Biochemist: What surface does this nanobody cover on its target, the integrase DNA-binding domain-containing protein from Paraglaciecola?

Structural biologist: A face of β-strands and neighbouring loops, mixing exposed aromatic side chains with charged ones. Every structure and outcome here is computed by a model, not measured.

Biochemist: The target sequence is: MPENRLKFTLRRLEKLEPVVKRTKFYDTENKGLVLEMFPTGAKFFRTIKRDGSSNRLITVTIGEFPSVTVEMAIKRHCELISEIINGID

The starting binder is: QVQLQESGGGLVQAGGSLRLSCAASGNTSSIMFMGWYRQAPGKEREFVAGIAGGKTNAADSVKGRFTISRDNAKNTVYLQMNSLKPEDTAVYYCAADIEDDPDEYWGQGTQVTVSS

This is the structural model for those sequences.
Amino acid sequence: MPENRLKFTLRRLEKLEPVVKRTKFYDTENKGLVLEMFPTGAKFFRTIKRDGSSNRLITVTIGEFPSVTVEMAIKRHCELISEIINGID
Amino acid sequence: QVQLQESGGGLVQAGGSLRLSCAASGNTSSIMFMGWYRQAPGKEREFVAGIAGGKTNAADSVKGRFTISRDNAKNTVYLQMNSLKPEDTAVYYCAADIEDDPDEYWGQGTQVTVSS
Repeated sequence: MPENRLKFTLRRLEKLEPVVKRTKFYDTENKGLVLEMFPTGAKFFRTIKRDGSSNRLITVTIGEFPSVTVEMAIKRHCELISEIINGID
Repeated sequence: QVQLQESGGGLVQAGGSLRLSCAASGNTSSIMFMGWYRQAPGKEREFVAGIAGGKTNAADSVKGRFTISRDNAKNTVYLQMNSLKPEDTAVYYCAADIEDDPDEYWGQGTQVTVSS
């Protein structure tokens, strides 16, 4: 299983190996849902989506795991994707 | 956009101390991470110490010797480097990550040289 891709679950995210630099992990179940891990151990959910109208990459921080749960992150991710597709800022 | 300016590097004898500073300027209100990395000749850049999510951490090789702290009013982080060893010789880089900004922000680097 390659390249920091995994199905996001509480157990899998808790067990991620320590990182030595800022590292992105990608949810296999929700395109554009990302967990960014810092060398401090801090983990943040983000939504990444290319904006079709501007052709630029939009990145929005959802919140810090585990205070933001996987379920909450997925919900917010879907809302953000819808907003970006419909041209809402 | 954030600009980072390091200071405090130099030449010091083994066992000595240095204090590095990294001042952030520009759009600093959304800084999520600030920290220090170092790169010795012929080696990859490696994490030294950082602050994010209300937590600090330091690499195992420097724990107990290096301490990171932050002055939020000045948007500045400090790296107190004690009991320096020749293997700490490197260019030290300040780095920051900004909320909702995919770019990485780095300072220009400051040389630390520890002589035996």

Numbering runs sequentially along each chain, with no antibody scheme. How do the two meet?

Structural biologist: In CDR1, the binder's Met32 and Phe33 cover the target's Phe38, Pro39, Phe44 and Arg46. Its acidic CDR3 reaches target Arg22, Arg46 and the strand from Thr59 to Thr61. Each trial is compared with the parent, the best design so far.

Biochemist: Would you expect Asp100→Glu, in CDR3, to help the binder engage the target?

Structural biologist: No, predicted engagement seems unaffected. Asp100 lies against target Thr59 and Val60 and hydrogen-bonds to Thr61. The longer glutamate gives that up and only grazes Arg46. New backbone hydrogen bonds from binder Asp101 and Pro102 to target Arg22 may compensate. The parent stays.

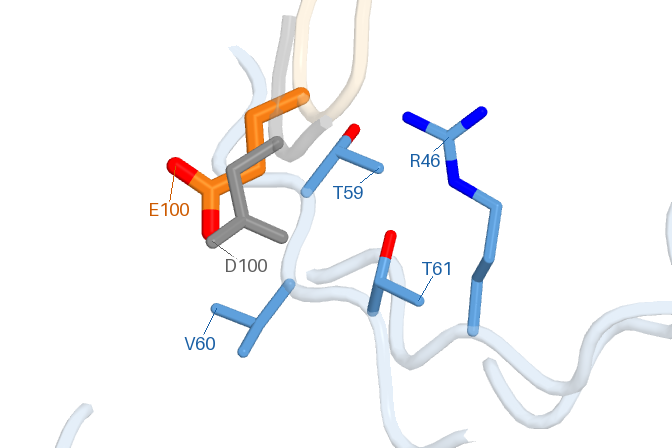
Asp100→Glu near target Arg46, Thr59, Val60 and Thr61, with the old side chain gray, the new one orange and target residues blue. Each close-up shows one of several predicted models, with close polar atoms joined by dashes; the text counts only contacts that most of the models share.

Biochemist: Does Ala52→Lys, in CDR2, favour binding or disfavour it?

Structural biologist: It is predicted to disfavour it, and the change is dropped. Ala52 sits at the fringe of target Thr40 and Ala42. The variant has no reliable placement, so I can only infer that a long, charged side chain suits this largely nonpolar spot poorly.

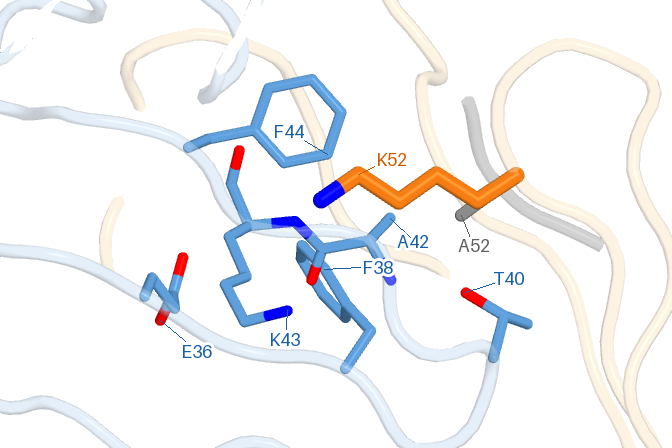
Ala52→Lys, laid onto the parent's pose, near target Phe38, Thr40, Ala42 and Phe44.

Biochemist: Is Asp100→Asn an improvement?

Structural biologist: No, modelled binding is neither better nor worse, so the parent stays. Asparagine is similar in shape to aspartate and still meets target Thr59, Val60 and the Thr61 backbone, though the other hydrogen bond to Thr61 goes. The negative charge here appears dispensable.

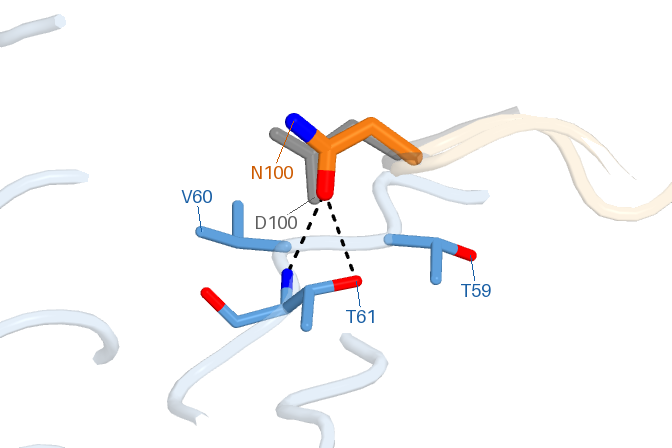
Asp100→Asn beside target Thr59, Val60 and Thr61.

Biochemist: With Pro102→Asp in CDR3, does the binder hold on as well as before?

Structural biologist: Yes, and far better in the prediction. Proline only brushes target Arg22 and Thr59, whereas aspartate forms a salt bridge with Lys24, despite the like charge of Glu36 nearby. Contacts shift elsewhere too: binder Tyr37 gains a hydrogen bond to the target's Val20 backbone, and Met32 trades target Arg46 for Phe38. The new charge pair probably helps, and removing proline may let the loop settle differently. This becomes the parent.

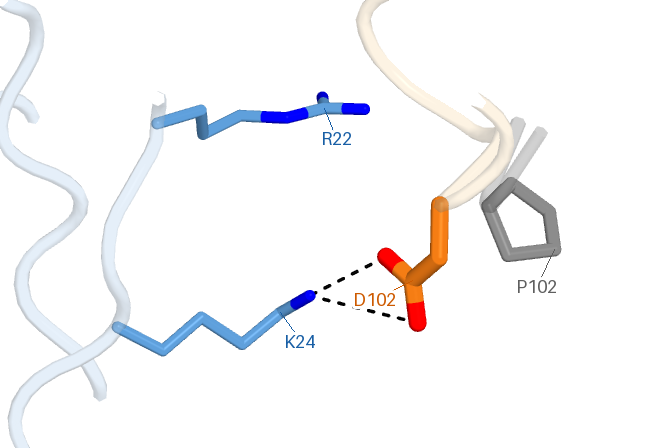
Pro102→Asp near target Arg22 and Lys24, with the earlier binder laid onto the new pose.

Biochemist: What is the impact of Phe33→Trp in CDR1 together with Glu99→Ser in CDR3?

Structural biologist: Predicted binding strength falls sharply, and both are discarded. In the parent, Phe33 rests on target Phe38, Pro39 and Thr40, and Glu99 hydrogen-bonds to Thr61. The model finds no convincing arrangement for the variant. Tryptophan may be too bulky, or serine too short, but the pairing hides which matters.

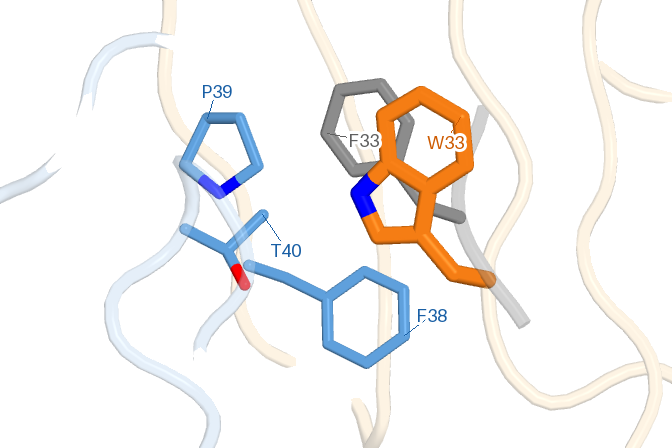
Phe33→Trp beside target Phe38, Pro39 and Thr40.

Biochemist: Rate Ala52→Leu in CDR2 plus Ile98→Leu in CDR3: helps, hurts or neutral?

Structural biologist: The pair is predicted to help. Ala52 touches target Phe38 and makes a backbone hydrogen bond to Thr40, while leucine spreads across Phe38, Thr40, Ala42 and Phe44. Binder residue 98 keeps its backbone hydrogen bond to target Arg22. Fuller hydrophobic packing at 52 is a plausible explanation, though neither change is tested alone. Both enter the parent.

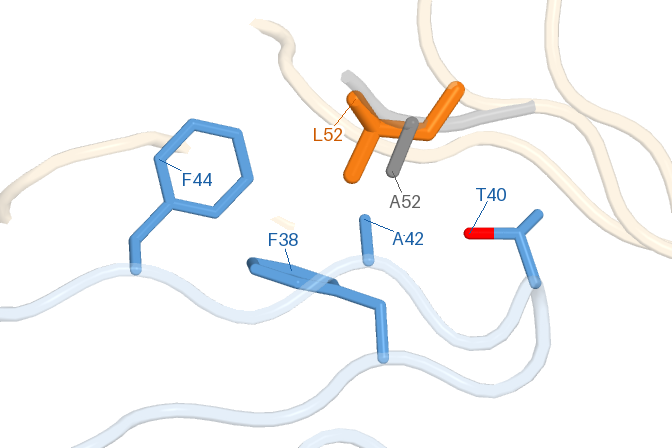
Ala52→Leu among target Phe38, Thr40, Ala42 and Phe44.

Biochemist: Would you expect Leu52→Ile to help?

Structural biologist: No, it should hinder engagement. Isoleucine keeps target Phe38, Thr40 and Phe44 but misses Ala42. Elsewhere, binder Asp100 loses a salt bridge to target Arg46, and binder Glu104 gains one to Lys21. Isoleucine branches closer to the backbone, which suggests that shape matters here as well as hydrophobicity. Leucine stays.

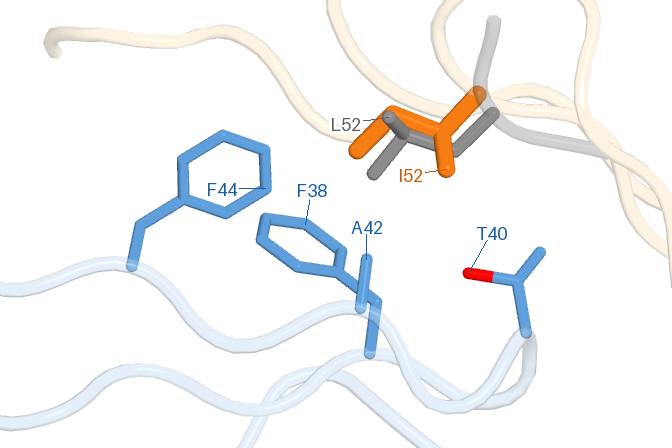
Leu52→Ile among target Phe38, Thr40, Ala42 and Phe44.

Biochemist: Does Lys55→Arg, in CDR2, favour binding or disfavour it?

Structural biologist: Neither, the model suggests. Lysine scarcely reaches target Thr40, while arginine lies against Thr40 and Ala42 and forms a salt bridge with Glu64. A charge pair at the rim competes with water, which may be why it adds so little. The parent keeps lysine.

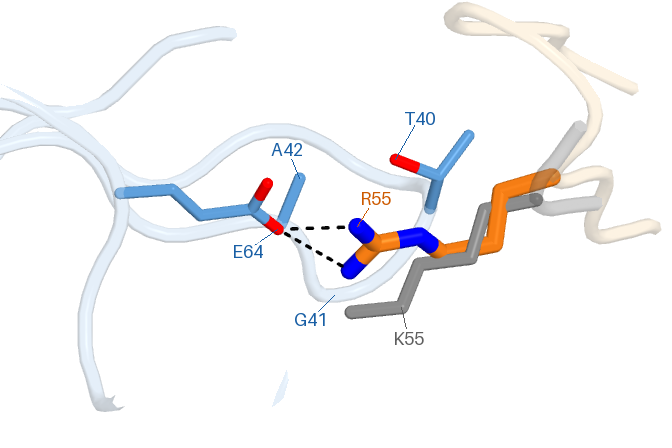
Lys55→Arg near target Thr40, Gly41, Ala42 and Glu64.

Biochemist: Does Glu99→Asp represent an improvement?

Structural biologist: No, predicted binding is about level. Either residue hydrogen-bonds to target Arg46 through the binder's backbone, a contact that a shorter side chain can leave intact. Glu99 stays.

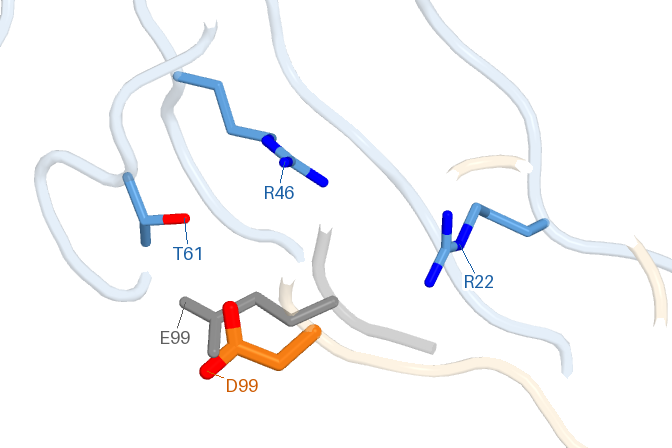
Glu99→Asp near target Arg22, Arg46 and Thr61.

Biochemist: Does the Asp100→Tyr variant still hold onto the target as well?

Structural biologist: Yes, and it is predicted to hold better. In this parent, Asp100 forms a salt bridge with target Arg46. Tyrosine exchanges that for packing against Arg46, Thr59 and Val60, plus hydrogen bonds to Thr61, including its backbone. A broad ring with a polar tip seems to cover this site better than the smaller polar residues tried. Tyr100 joins the parent.

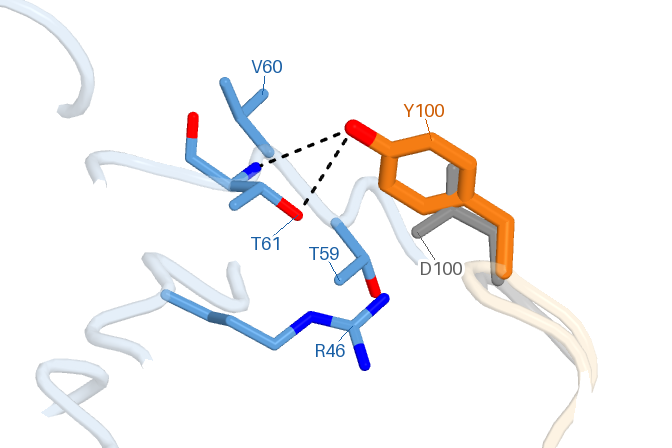
Asp100→Tyr beside target Arg46, Thr59, Val60 and Thr61.

Biochemist: What impact do Thr56→Ile and Asn57→Gln, both in CDR2, have?

Structural biologist: Computed binding strength is essentially unaffected. Residue 56 stays marginal to target Thr40. Gln57 touches Pro39 and Thr40 but loses asparagine's hydrogen bond to the Pro39 backbone, while binder Lys55 picks up target Ala42 and Glu64. Gains and losses may cancel. Neither change is kept.

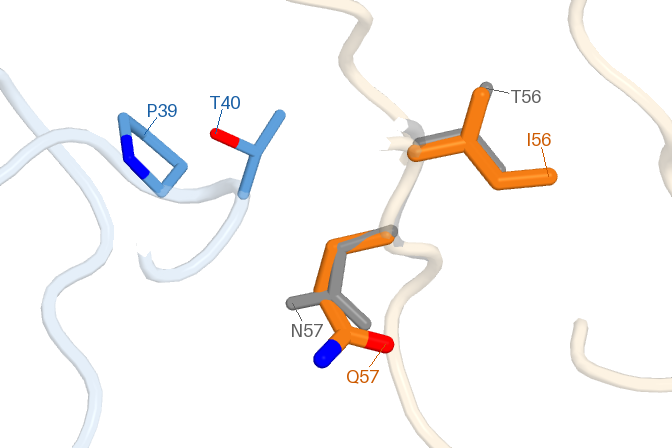
Thr56→Ile and Asn57→Gln near target Pro39 and Thr40.

Biochemist: Rate Met32→Ile in CDR1 with Lys55→Arg.

Structural biologist: Neutral, by prediction. Met32 spans target Phe38 and Phe44, whereas the shorter isoleucine reaches only Phe38. Arg55 again meets Thr40 and pairs with Glu64. Since arginine alone makes little difference on an earlier parent, the Phe44 contact from position 32 may be expendable. The parent stands.

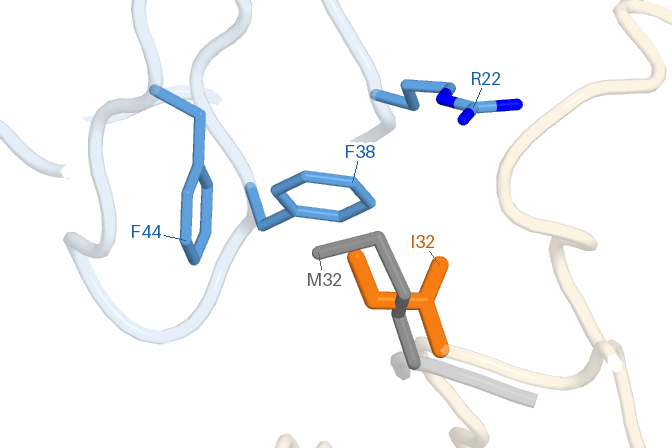
Met32→Ile near target Arg22, Phe38 and Phe44.

Biochemist: Would you expect Gly50→His, in CDR2, to help?

Structural biologist: No, it should hinder engagement severely, so glycine stays. Gly50 makes only glancing contact with target Thr40, and the variant cannot be placed with confidence. Position 50 lies among binder residues that cover the Pro39–Thr40 loop, so I suspect there is no room for a ring.

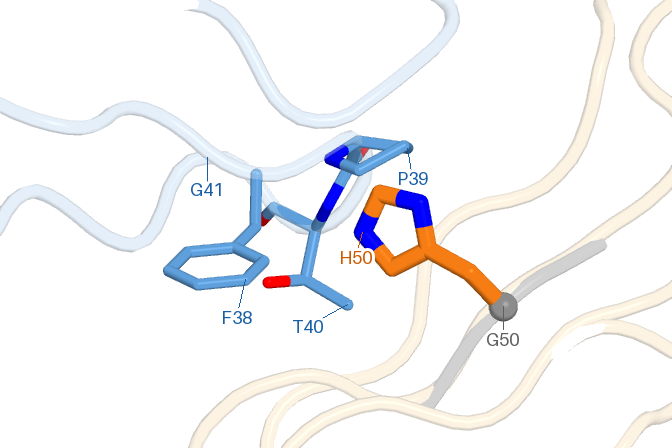
Gly50→His, laid onto the parent's pose, near target Phe38, Pro39, Thr40 and Gly41.

Biochemist: Does Lys55→Arg by itself favour binding, now that the parent has Tyr100?

Structural biologist: It seems neither to favour nor to disfavour modelled binding. Arginine again turns a faint touch on target Thr40 into packing on Thr40 and Ala42 and a salt bridge with Glu64. Extra contacts need not mean a better design, and lysine remains.

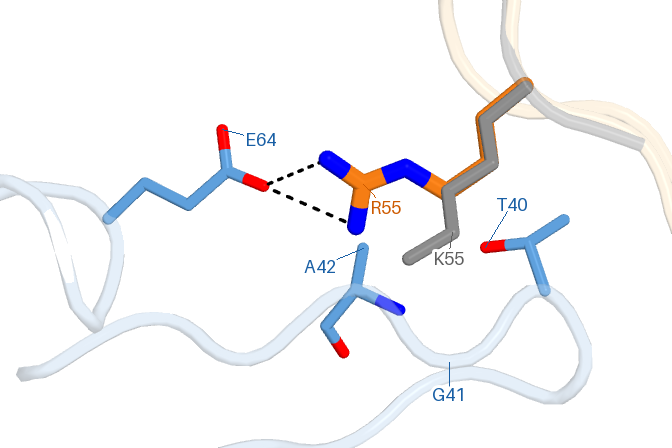
Lys55→Arg beside target Thr40, Gly41, Ala42 and Glu64.

Biochemist: Is Met32→Glu combined with Tyr100→Asp an improvement?

Structural biologist: No, predicted binding is neither better nor worse. Glu32 keeps target Phe38, loses Phe44 and forms salt bridges with Arg22 and Arg46, although Glu36 is close. Asp100 gives up tyrosine's packing and hydrogen bonds and finds no lasting partner. Because tyrosine beats aspartate in the earlier trial, Glu32 may be offsetting a loss, but it is never tested alone. The parent is unchanged.

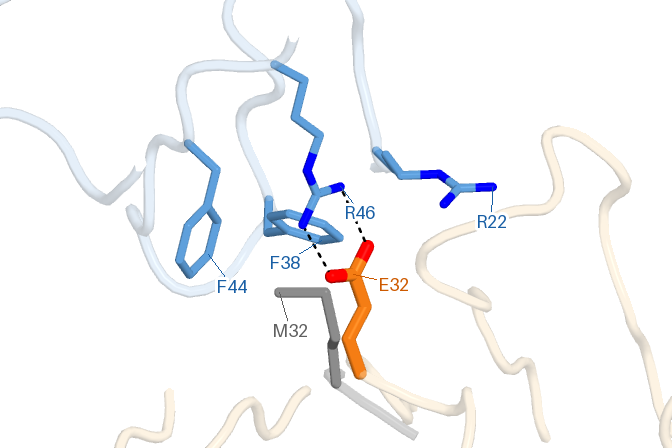
Met32→Glu near target Arg22, Phe38, Phe44 and Arg46.

Biochemist: Does the Phe33→Tyr variant hold on as well as the parent?

Structural biologist: Yes, just as well in the model. Both rings rest on target Phe38, Pro39 and Thr40, and the added hydroxyl finds no new partner. Phe33 is retained.

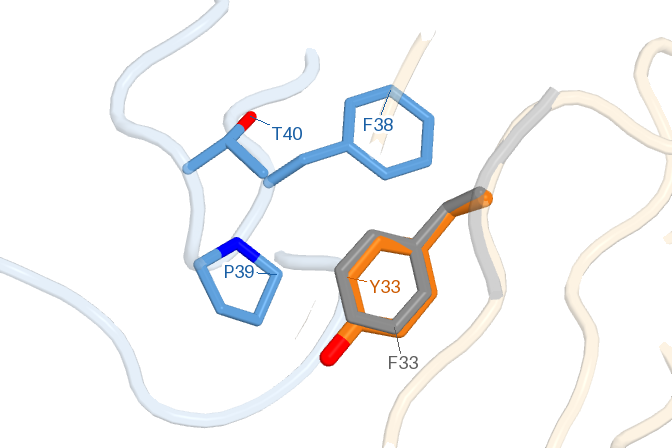
Phe33→Tyr beside target Phe38, Pro39 and Thr40.

Biochemist: What is the impact of Asp97→His, in CDR3?

Structural biologist: Predicted binding strength drops steeply, and the change is rejected. Histidine touches target Arg22 and Phe38 just as aspartate does, so those contacts don't explain it. However, binder Asp102 loses its salt bridge to Arg22, and Tyr100 loses target Val60. A bulkier residue without the negative charge may unsettle CDR3 beside this basic patch.

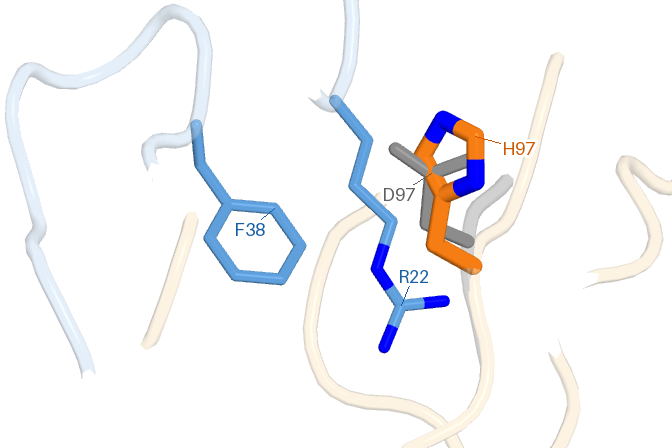
Asp97→His beside target Arg22 and Phe38.

Biochemist: Which design is best overall?

Structural biologist: The one carrying Ala52→Leu, Ile98→Leu, Asp100→Tyr and Pro102→Asp. Its interface is modelled with confidence, and it is predicted to bind far better than the start.

Its sequence is: QVQLQESGGGLVQAGGSLRLSCAASGNTSSIMFMGWYRQAPGKEREFVAGILGGKTNAADSVKGRFTISRDNAKNTVYLQMNSLKPEDTAVYYCAADLEYDDDEYWGQGTQVTVSS

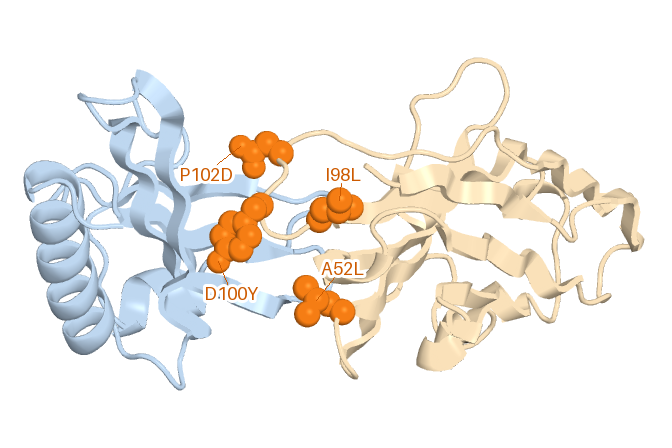
The final complex, with the target pale blue, the binder pale orange and side chains that differ from the start as orange spheres.

Biochemist: So what does this target want from a binder?

Structural biologist: The predictions favour hydrophobic cover over the target's Phe38, Pro39, Ala42 and Phe44, with leucine at binder position 52 and phenylalanine or tyrosine at 33. For target Arg22 and Lys24, they favour an acidic CDR3 with aspartate at 102 and 97, backed by main-chain hydrogen bonds. For target Arg46 and the Thr59–Thr61 strand, they favour tyrosine at binder position 100, which both packs and hydrogen-bonds.

Binder positions 32 and 55–57 look more forgiving, and reaching target Glu64 brings no clear predicted benefit. The changes to avoid are lysine or isoleucine at 52, Trp33 combined with Ser99, and histidine in place of Gly50 or Asp97.